# Designing a minibinder for UDP-glycosyltransferase 83A1

The target is UDP-glycosyltransferase 83A1 from flowering plants (Mesangiospermae), possibly just one domain of it.

Target sequence: MSRPHLLVIPYPAQGHVMPLMELSHNLVDRGFKITFVNTEVTHKRVVASSSNMADYEEFIHLVSIPDGMQAGEDHNQHGKLIDSMLKVMPGHLENLIKKINESNSGHDRITCVIADEHLGWALEVAEKMSIPRAAFWPASTVLMALAFHIPKLIVDGIITAEGKVV

Starting binder: MKKIELTDEDDALGLIFIFKSGRAGKLILFFDSEKNLEASGLILKELAKNISKEDLEKLEKEVEEKYGKNKKIIKLFEIFKEYVLSQ

Modelled complex:
Amino acid sequence: MSRPHLLVIPYPAQGHVMPLMELSHNLVDRGFKITFVNTEVTHKRVVASSSNMADYEEFIHLVSIPDGMQAGEDHNQHGKLIDSMLKVMPGHLENLIKKINESNSGHDRITCVIADEHLGWALEVAEKMSIPRAAFWPASTVLMALAFHIPKLIVDGIITAEGKVV
Amino acid sequence: MKKIELTDEDDALGLIFIFKSGRAGKLILFFDSEKNLEASGLILKELAKNISKEDLEKLEKEVEEKYGKNKKIIKLFEIFKEYVLSQ
Repeated sequence: MSRPHLLVIPYPAQGHVMPLMELSHNLVDRGFKITFVNTEVTHKRVVASSSNMADYEEFIHLVSIPDGMQAGEDHNQHGKLIDSMLKVMPGHLENLIKKINESNSGHDRITCVIADEHLGWALEVAEKMSIPRAAFWPASTVLMALAFHIPKLIVDGIITAEGKVV
Repeated sequence: MKKIELTDEDDALGLIFIFKSGRAGKLILFFDSEKNLEASGLILKELAKNISKEDLEKLEKEVEEKYGKNKKIIKLFEIFKEYVLSQ
């Protein structure tokens, strides 16, 4: 069976990028291939801070797409930031997925998109392209346990079904 | 922000992660289509590979006790249990 290929895209803030990267490493250890998509700014920071790119090249492929923001734009224009991302990133993501799915005789086809919950547009791109999706929400363990009444699974041996850290 | 919640209207399962770094997050797996069920099932299968029979029984009791009348949650749990037991 070919390795399932996940496209993973975080909201471009370190509090979102890092937990989703850690999830990606756990998924690679379990037989998944990962394309990890950052904005161009975030991609440069990740590459600059990494001393060993070999770990990323075989199973986690780091890719960038533009977010549409200009240098020096005013942070008081929060609606402009969101509007810019919504205008440009869906098209870039769709084109990236098409390129991957057409490459290597289809052997690298994206089988699921995992997107940050803040990126509703990314989940919509996956639905438009008939690609399964999942969402990711970085948060504290306490907030997660209080917000949802769902079964919990032990991952990395850190949390039990009762929410205890081992 | 488009909310993703486990409500009566959604076919989804949330998985809570705490990493050794102390970071945490929730992965929400959807079961709202055949393709999504298959993809989510593969992820769930690999993440749940080492769940003990005892932990599965505890989870089953909790789901029945708290959510026994919620048909969507029971359906989600039966899908999860089927994947775990098929190992």

All structures and changes in binding described here are computed predictions, and none has been checked by measurement.

## The binder's strands at the target surface

Is the R23→H mutant of the binder worse at binding than its parent, the best design so far?

Result: No, they are predicted to be comparable, so the parent stays. On strand 3, histidine packs against the target's M18 and P19 as arginine does, but gives up the salt bridge to target E22. That charge pair appears dispensable.

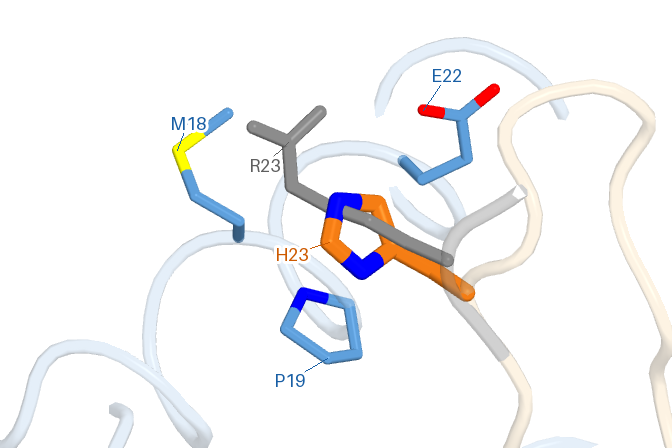
R23→H beside target M18, P19 and E22, with the old side chain gray, the new one orange and target residues blue, as in all close-ups. In every panel, a dashed line is a polar contact in that particular model; the description keeps to bonds found in a majority of the models.

Can you tell whether K26→R/F30→I damages the interface?

Result: Yes, binding likely suffers, and the swaps are dropped. Both lie on strand 3. Arginine keeps lysine's packing and backbone hydrogen bond with target W137. The smaller isoleucine still meets target R133 and A134 but misses A135. The pose shifts, and helix 1 loses contacts with target R30, C112 and R133. Losing the ring may be the cause, though neither swap is tested alone.

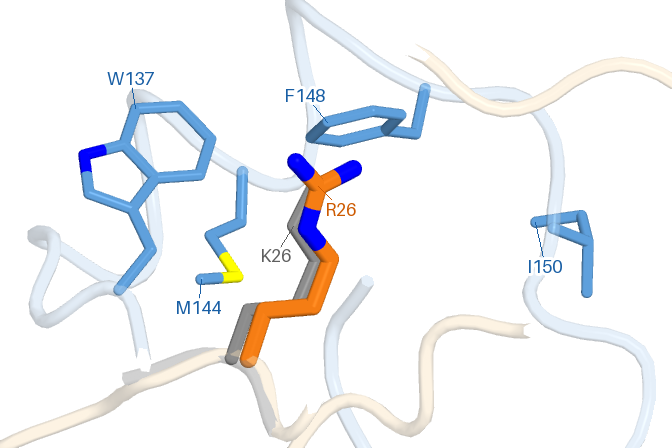
K26→R with target W137, M144, F148 and I150.

Quick check on F19→H/F30→E: gain, loss or wash?

Result: A large predicted loss, so the parent stays. In the parent, F19 on strand 2 covers target P19, E22 and L23, while F30 covers R133, A134 and A135. The mutant cannot be placed reliably on the target. Polar side chains plausibly suit these largely nonpolar patches poorly.

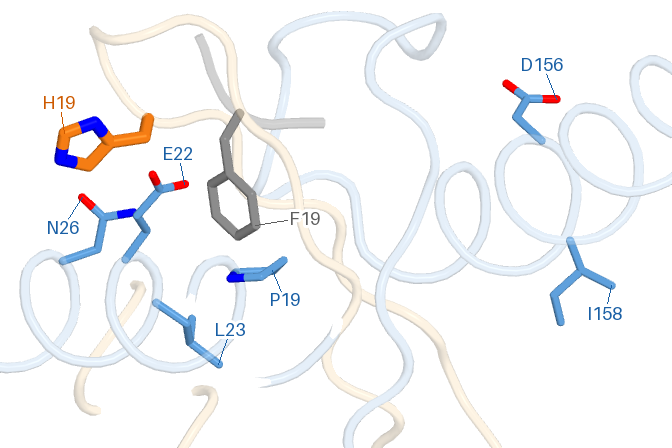
F19→H among target P19, E22, L23, N26, D156 and I158.

## The flanks of the interface

Would K2→H hurt how the binder sticks?

Result: No, likely no real effect, and the swap is not kept. Lysine on strand 1 only grazes target E117 and G120. In a shifted pose, histidine grazes target R30 and L153 instead. Hydrogen bonds from binder N36 to target R133 and binder E46 to target R30 are lost without evident cost.

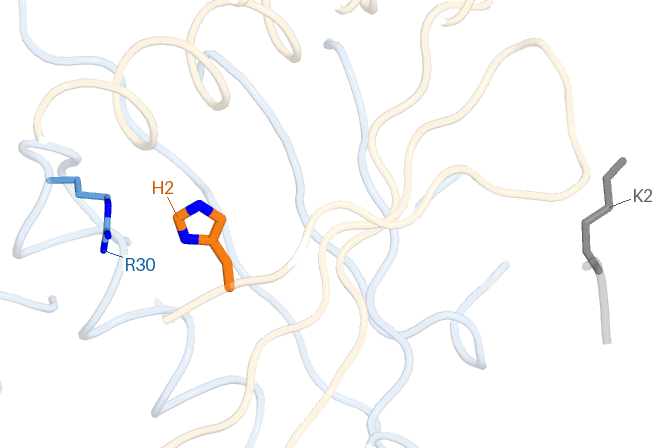
K2→H near target R30, with the old binder laid onto the new pose.

Does Y67→K/K72→F bind worse than the parent?

Result: No, it is predicted to bind better and becomes the parent. Y67, in a loop, packs against and hydrogen-bonds to target H149, whereas lysine makes no lasting contact. Position 72 on helix 3 has none before or after. The pose shifts and binder L47 gains packing against target L27, which may help, but the contacts at the swapped positions do not explain the gain.

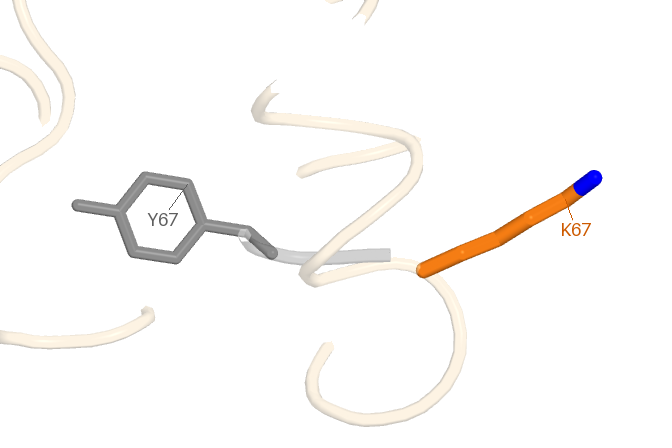
Y67→K, with the old binder laid onto the new pose and no target residue close enough to draw.

## The paired strand and its neighbors

Does G25→P damage the interface?

Result: Yes, binding likely suffers badly, and the swap is dropped. G25 lightly touches target F136 through A139 and M144. It lies between binder A24 and K26, which form backbone hydrogen bonds to target A139 and W137. With proline, no dependable pose emerges. Its ring adds bulk, restricts the backbone and removes an amide hydrogen, any of which could upset this strand pairing.

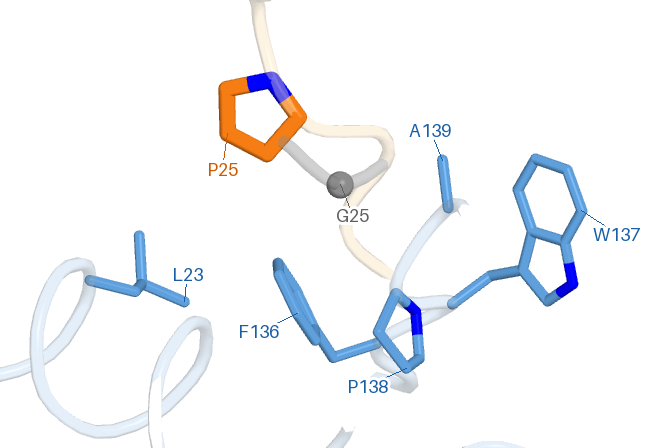
G25→P laid onto the earlier design's pose, with target L23, F136, W137, P138 and A139.

Gain, loss or wash for F17→Y/F19→E?

Result: A large predicted loss, so the parent stays. On strand 2, tyrosine keeps the contact with target L23 and adds F136, which binder L27 loses. Glutamate gives up target P19 and L23 and puts a negative charge beside target E22. The shifted pose also brings like charges together at binder K2 and target R30, and at binder D32 and target E127. Repulsion and lost packing probably both contribute.

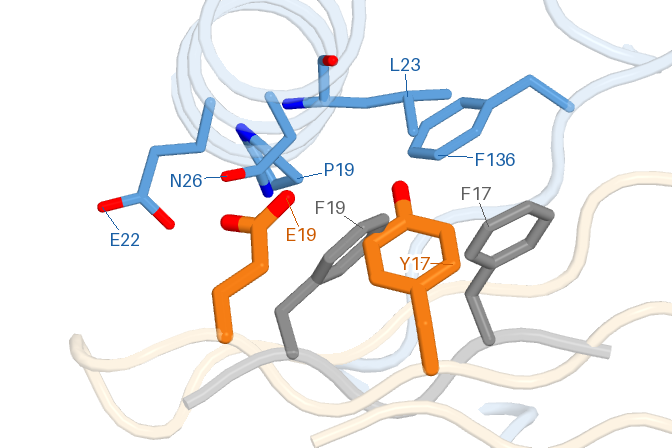
F19→E and F17→Y with target P19, E22, L23, N26 and F136.

Would F19→I/K26→L weaken the binder's hold?

Result: Yes, it is predicted to hurt greatly, and the swaps are dropped. The mutant has no trustworthy pose, so neither F19's packing nor K26's backbone bond to target W137 can be traced in it. Both new residues are hydrophobic, hinting that greasiness alone is not enough, though either swap could be responsible.

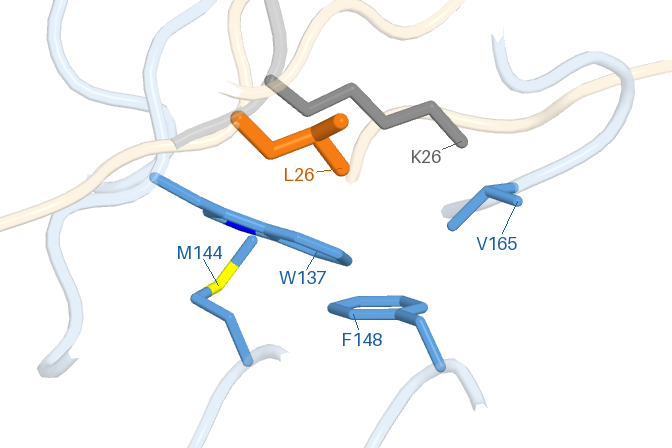
K26→L with target W137, M144, F148 and V165.

Is F19→V/E46→G a weaker binder than the parent?

Result: Yes, it is predicted to be far weaker and is not kept. Valine reaches only target E22, leaving P19 and L23. Glycine on helix 1 keeps the backbone hydrogen bond to target R30 but loses the packing against R30 and F32. As the pose shifts, binder K20 gains a backbone hydrogen bond to target E22, while binder R23 loses target M18 and E22. Shrinking both side chains probably leaves too little surface covered.

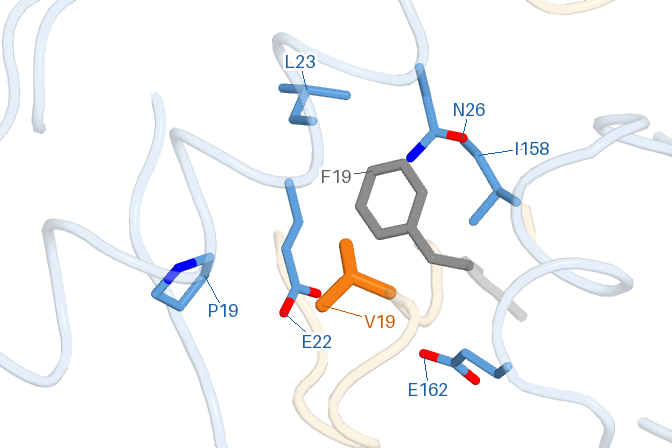
F19→V with target P19, E22, L23, N26, I158 and E162.

Can you say whether F30→Q/N36→K harms the interface?

Result: Yes, binding likely suffers severely, so the parent stays. N36 on helix 1 packs against target P132 and hydrogen-bonds to R133, including its backbone, next to the patch under binder F30. No convincing pose is found for the mutant. Glutamine lacks the flat ring, and lysine may bring a positive charge too near target R133.

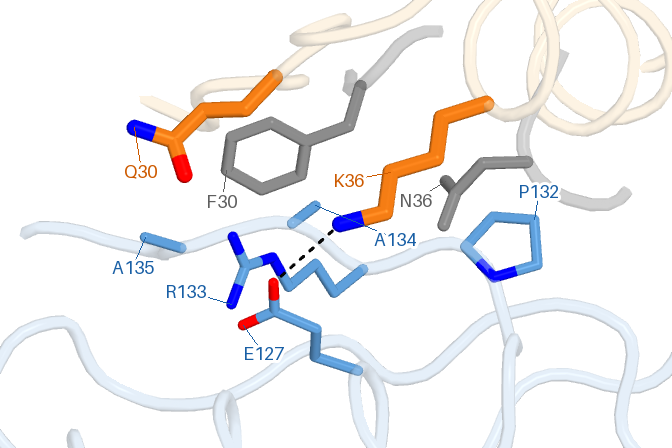
N36→K and F30→Q with target E127, P132, R133, A134 and A135.

## In and around helix 1

Quick check on G41→F: gain, loss or wash?

Result: A predicted gain, and this mutant becomes the parent. Neither residue makes steady contact with the target, and neighboring binder L42 loses its packing against target P4 and F32, so the contacts offer no explanation. Replacing a flexible glycine might steady helix 1.

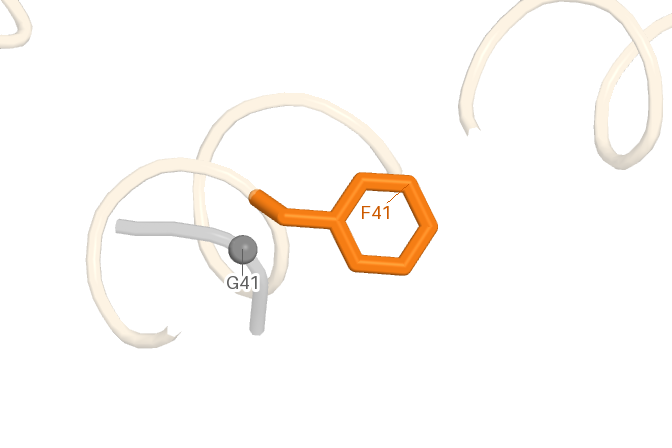
G41→F, with no target residue near enough to draw.

Would F31→I/K35→E hurt binding?

Result: No, it should help, according to the prediction, and both swaps are carried forward. Loop position 31 has no stable target contact either way. On helix 1, lysine's hydrogen bond to the backbone of target S130 gives way to a faint touch between glutamate and target P132. The pose shifts, but no contact clearly accounts for the improvement.

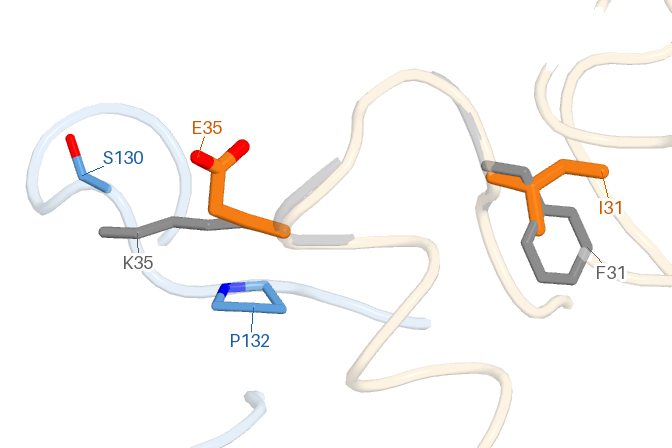
K35→E and F31→I near target S130 and P132.

Does F30→I/E46→D bind worse than the parent?

Result: Yes, it is predicted to be worse and is dropped. Isoleucine keeps only target R133, losing A134 and A135. The shorter aspartate holds on to target R30 but no longer reaches F32. The pose shifts, and binder N36 loses a hydrogen bond to target R133. Both swaps reduce packing, which probably explains the decline.

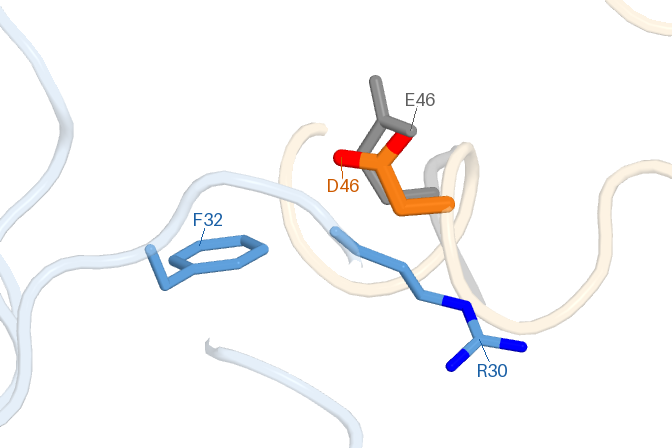
E46→D with target R30 and F32.

## Along strand 3

Does the binder swap L27→K damage the interface?

Result: Yes, binding likely suffers heavily, so the parent stays. Leucine nestles against target L23, I114 and F136, and the lysine mutant has no reliable pose. Burying a charge among these nonpolar side chains is the likely problem.

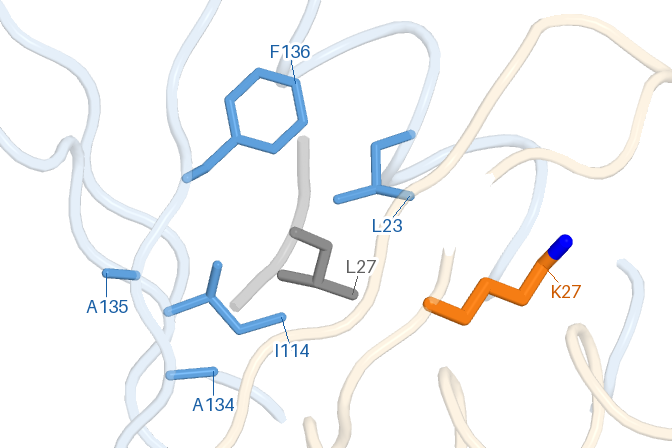
L27→K laid onto the earlier design's pose, with target L23, I114, A134, A135 and F136.

Gain, loss or wash for R23→F/I28→W?

Result: A predicted loss, and the swaps are not kept. Phenylalanine packs against target M18 and P19 as arginine does. Tryptophan keeps the backbone bond and packing with target A135 and adds V165. The pose shifts, however: binder F19 trades target P19 for N26, and binder L27 trades target L23 for A134. Binder L42 regains target P4, while binder N36 loses a hydrogen bond to R133. The added bulk may push the central side chains off better partners.

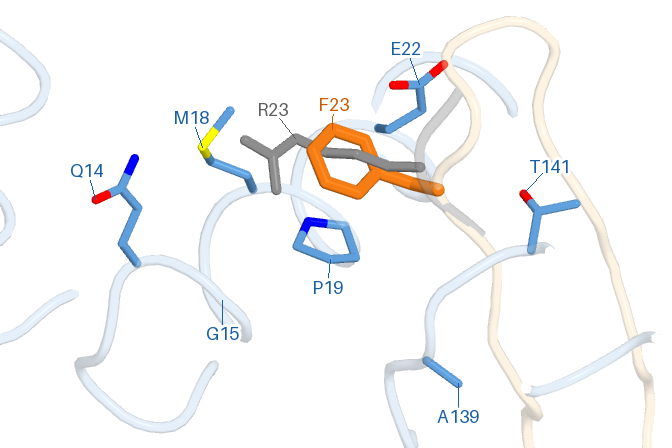
R23→F with target Q14, G15, M18, P19, E22, A139 and T141.

## What the target wants from a binder

The best design carries F31→I, K35→E, G41→F, Y67→K and K72→F. It is predicted to bind far better than the start, with a confidently modelled interface.

Final binder: MKKIELTDEDDALGLIFIFKSGRAGKLILFIDSEENLEASFLILKELAKNISKEDLEKLEKEVEEKKGKNKFIIKLFEIFKEYVLSQ

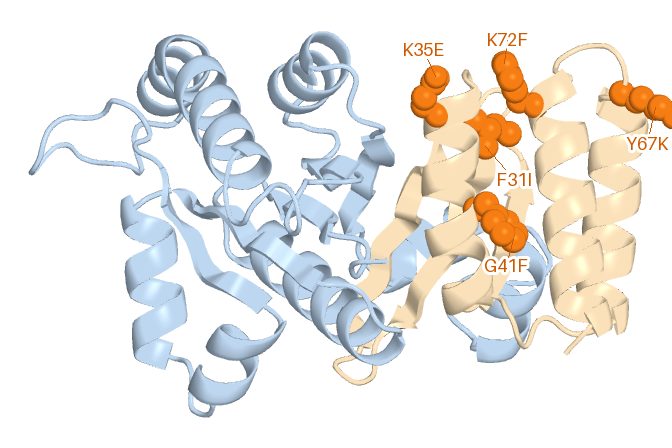
The final complex, with the target pale blue, the binder pale orange and side chains that differ from the start as orange spheres.

The predictions favor an undisturbed strand pairing, with binder A24, K26 and I28 bonding through their backbones to target A139, W137 and A135. Keep glycine at binder position 25, where proline fares badly, and a nonpolar side chain at 27 against target L23, I114 and F136.

They also favor phenylalanine at binder position 19, over target P19, E22 and L23, and at 30, over target R133 through A135. Every mutant replacing either ring does worse, although each carries a second swap. On helix 1, the favored design keeps N36 against target P132 and R133, and a glutamate at 46 long enough to reach target R30 and F32. Binder position 23 accepts histidine and seems not to need its salt bridge.

Avoid buried charges, like charges close together, and smaller side chains at the aromatic anchors. The predicted gains come from positions that end up with little or no target contact, so the approach they favor is to preserve the central contacts and vary the residues around them.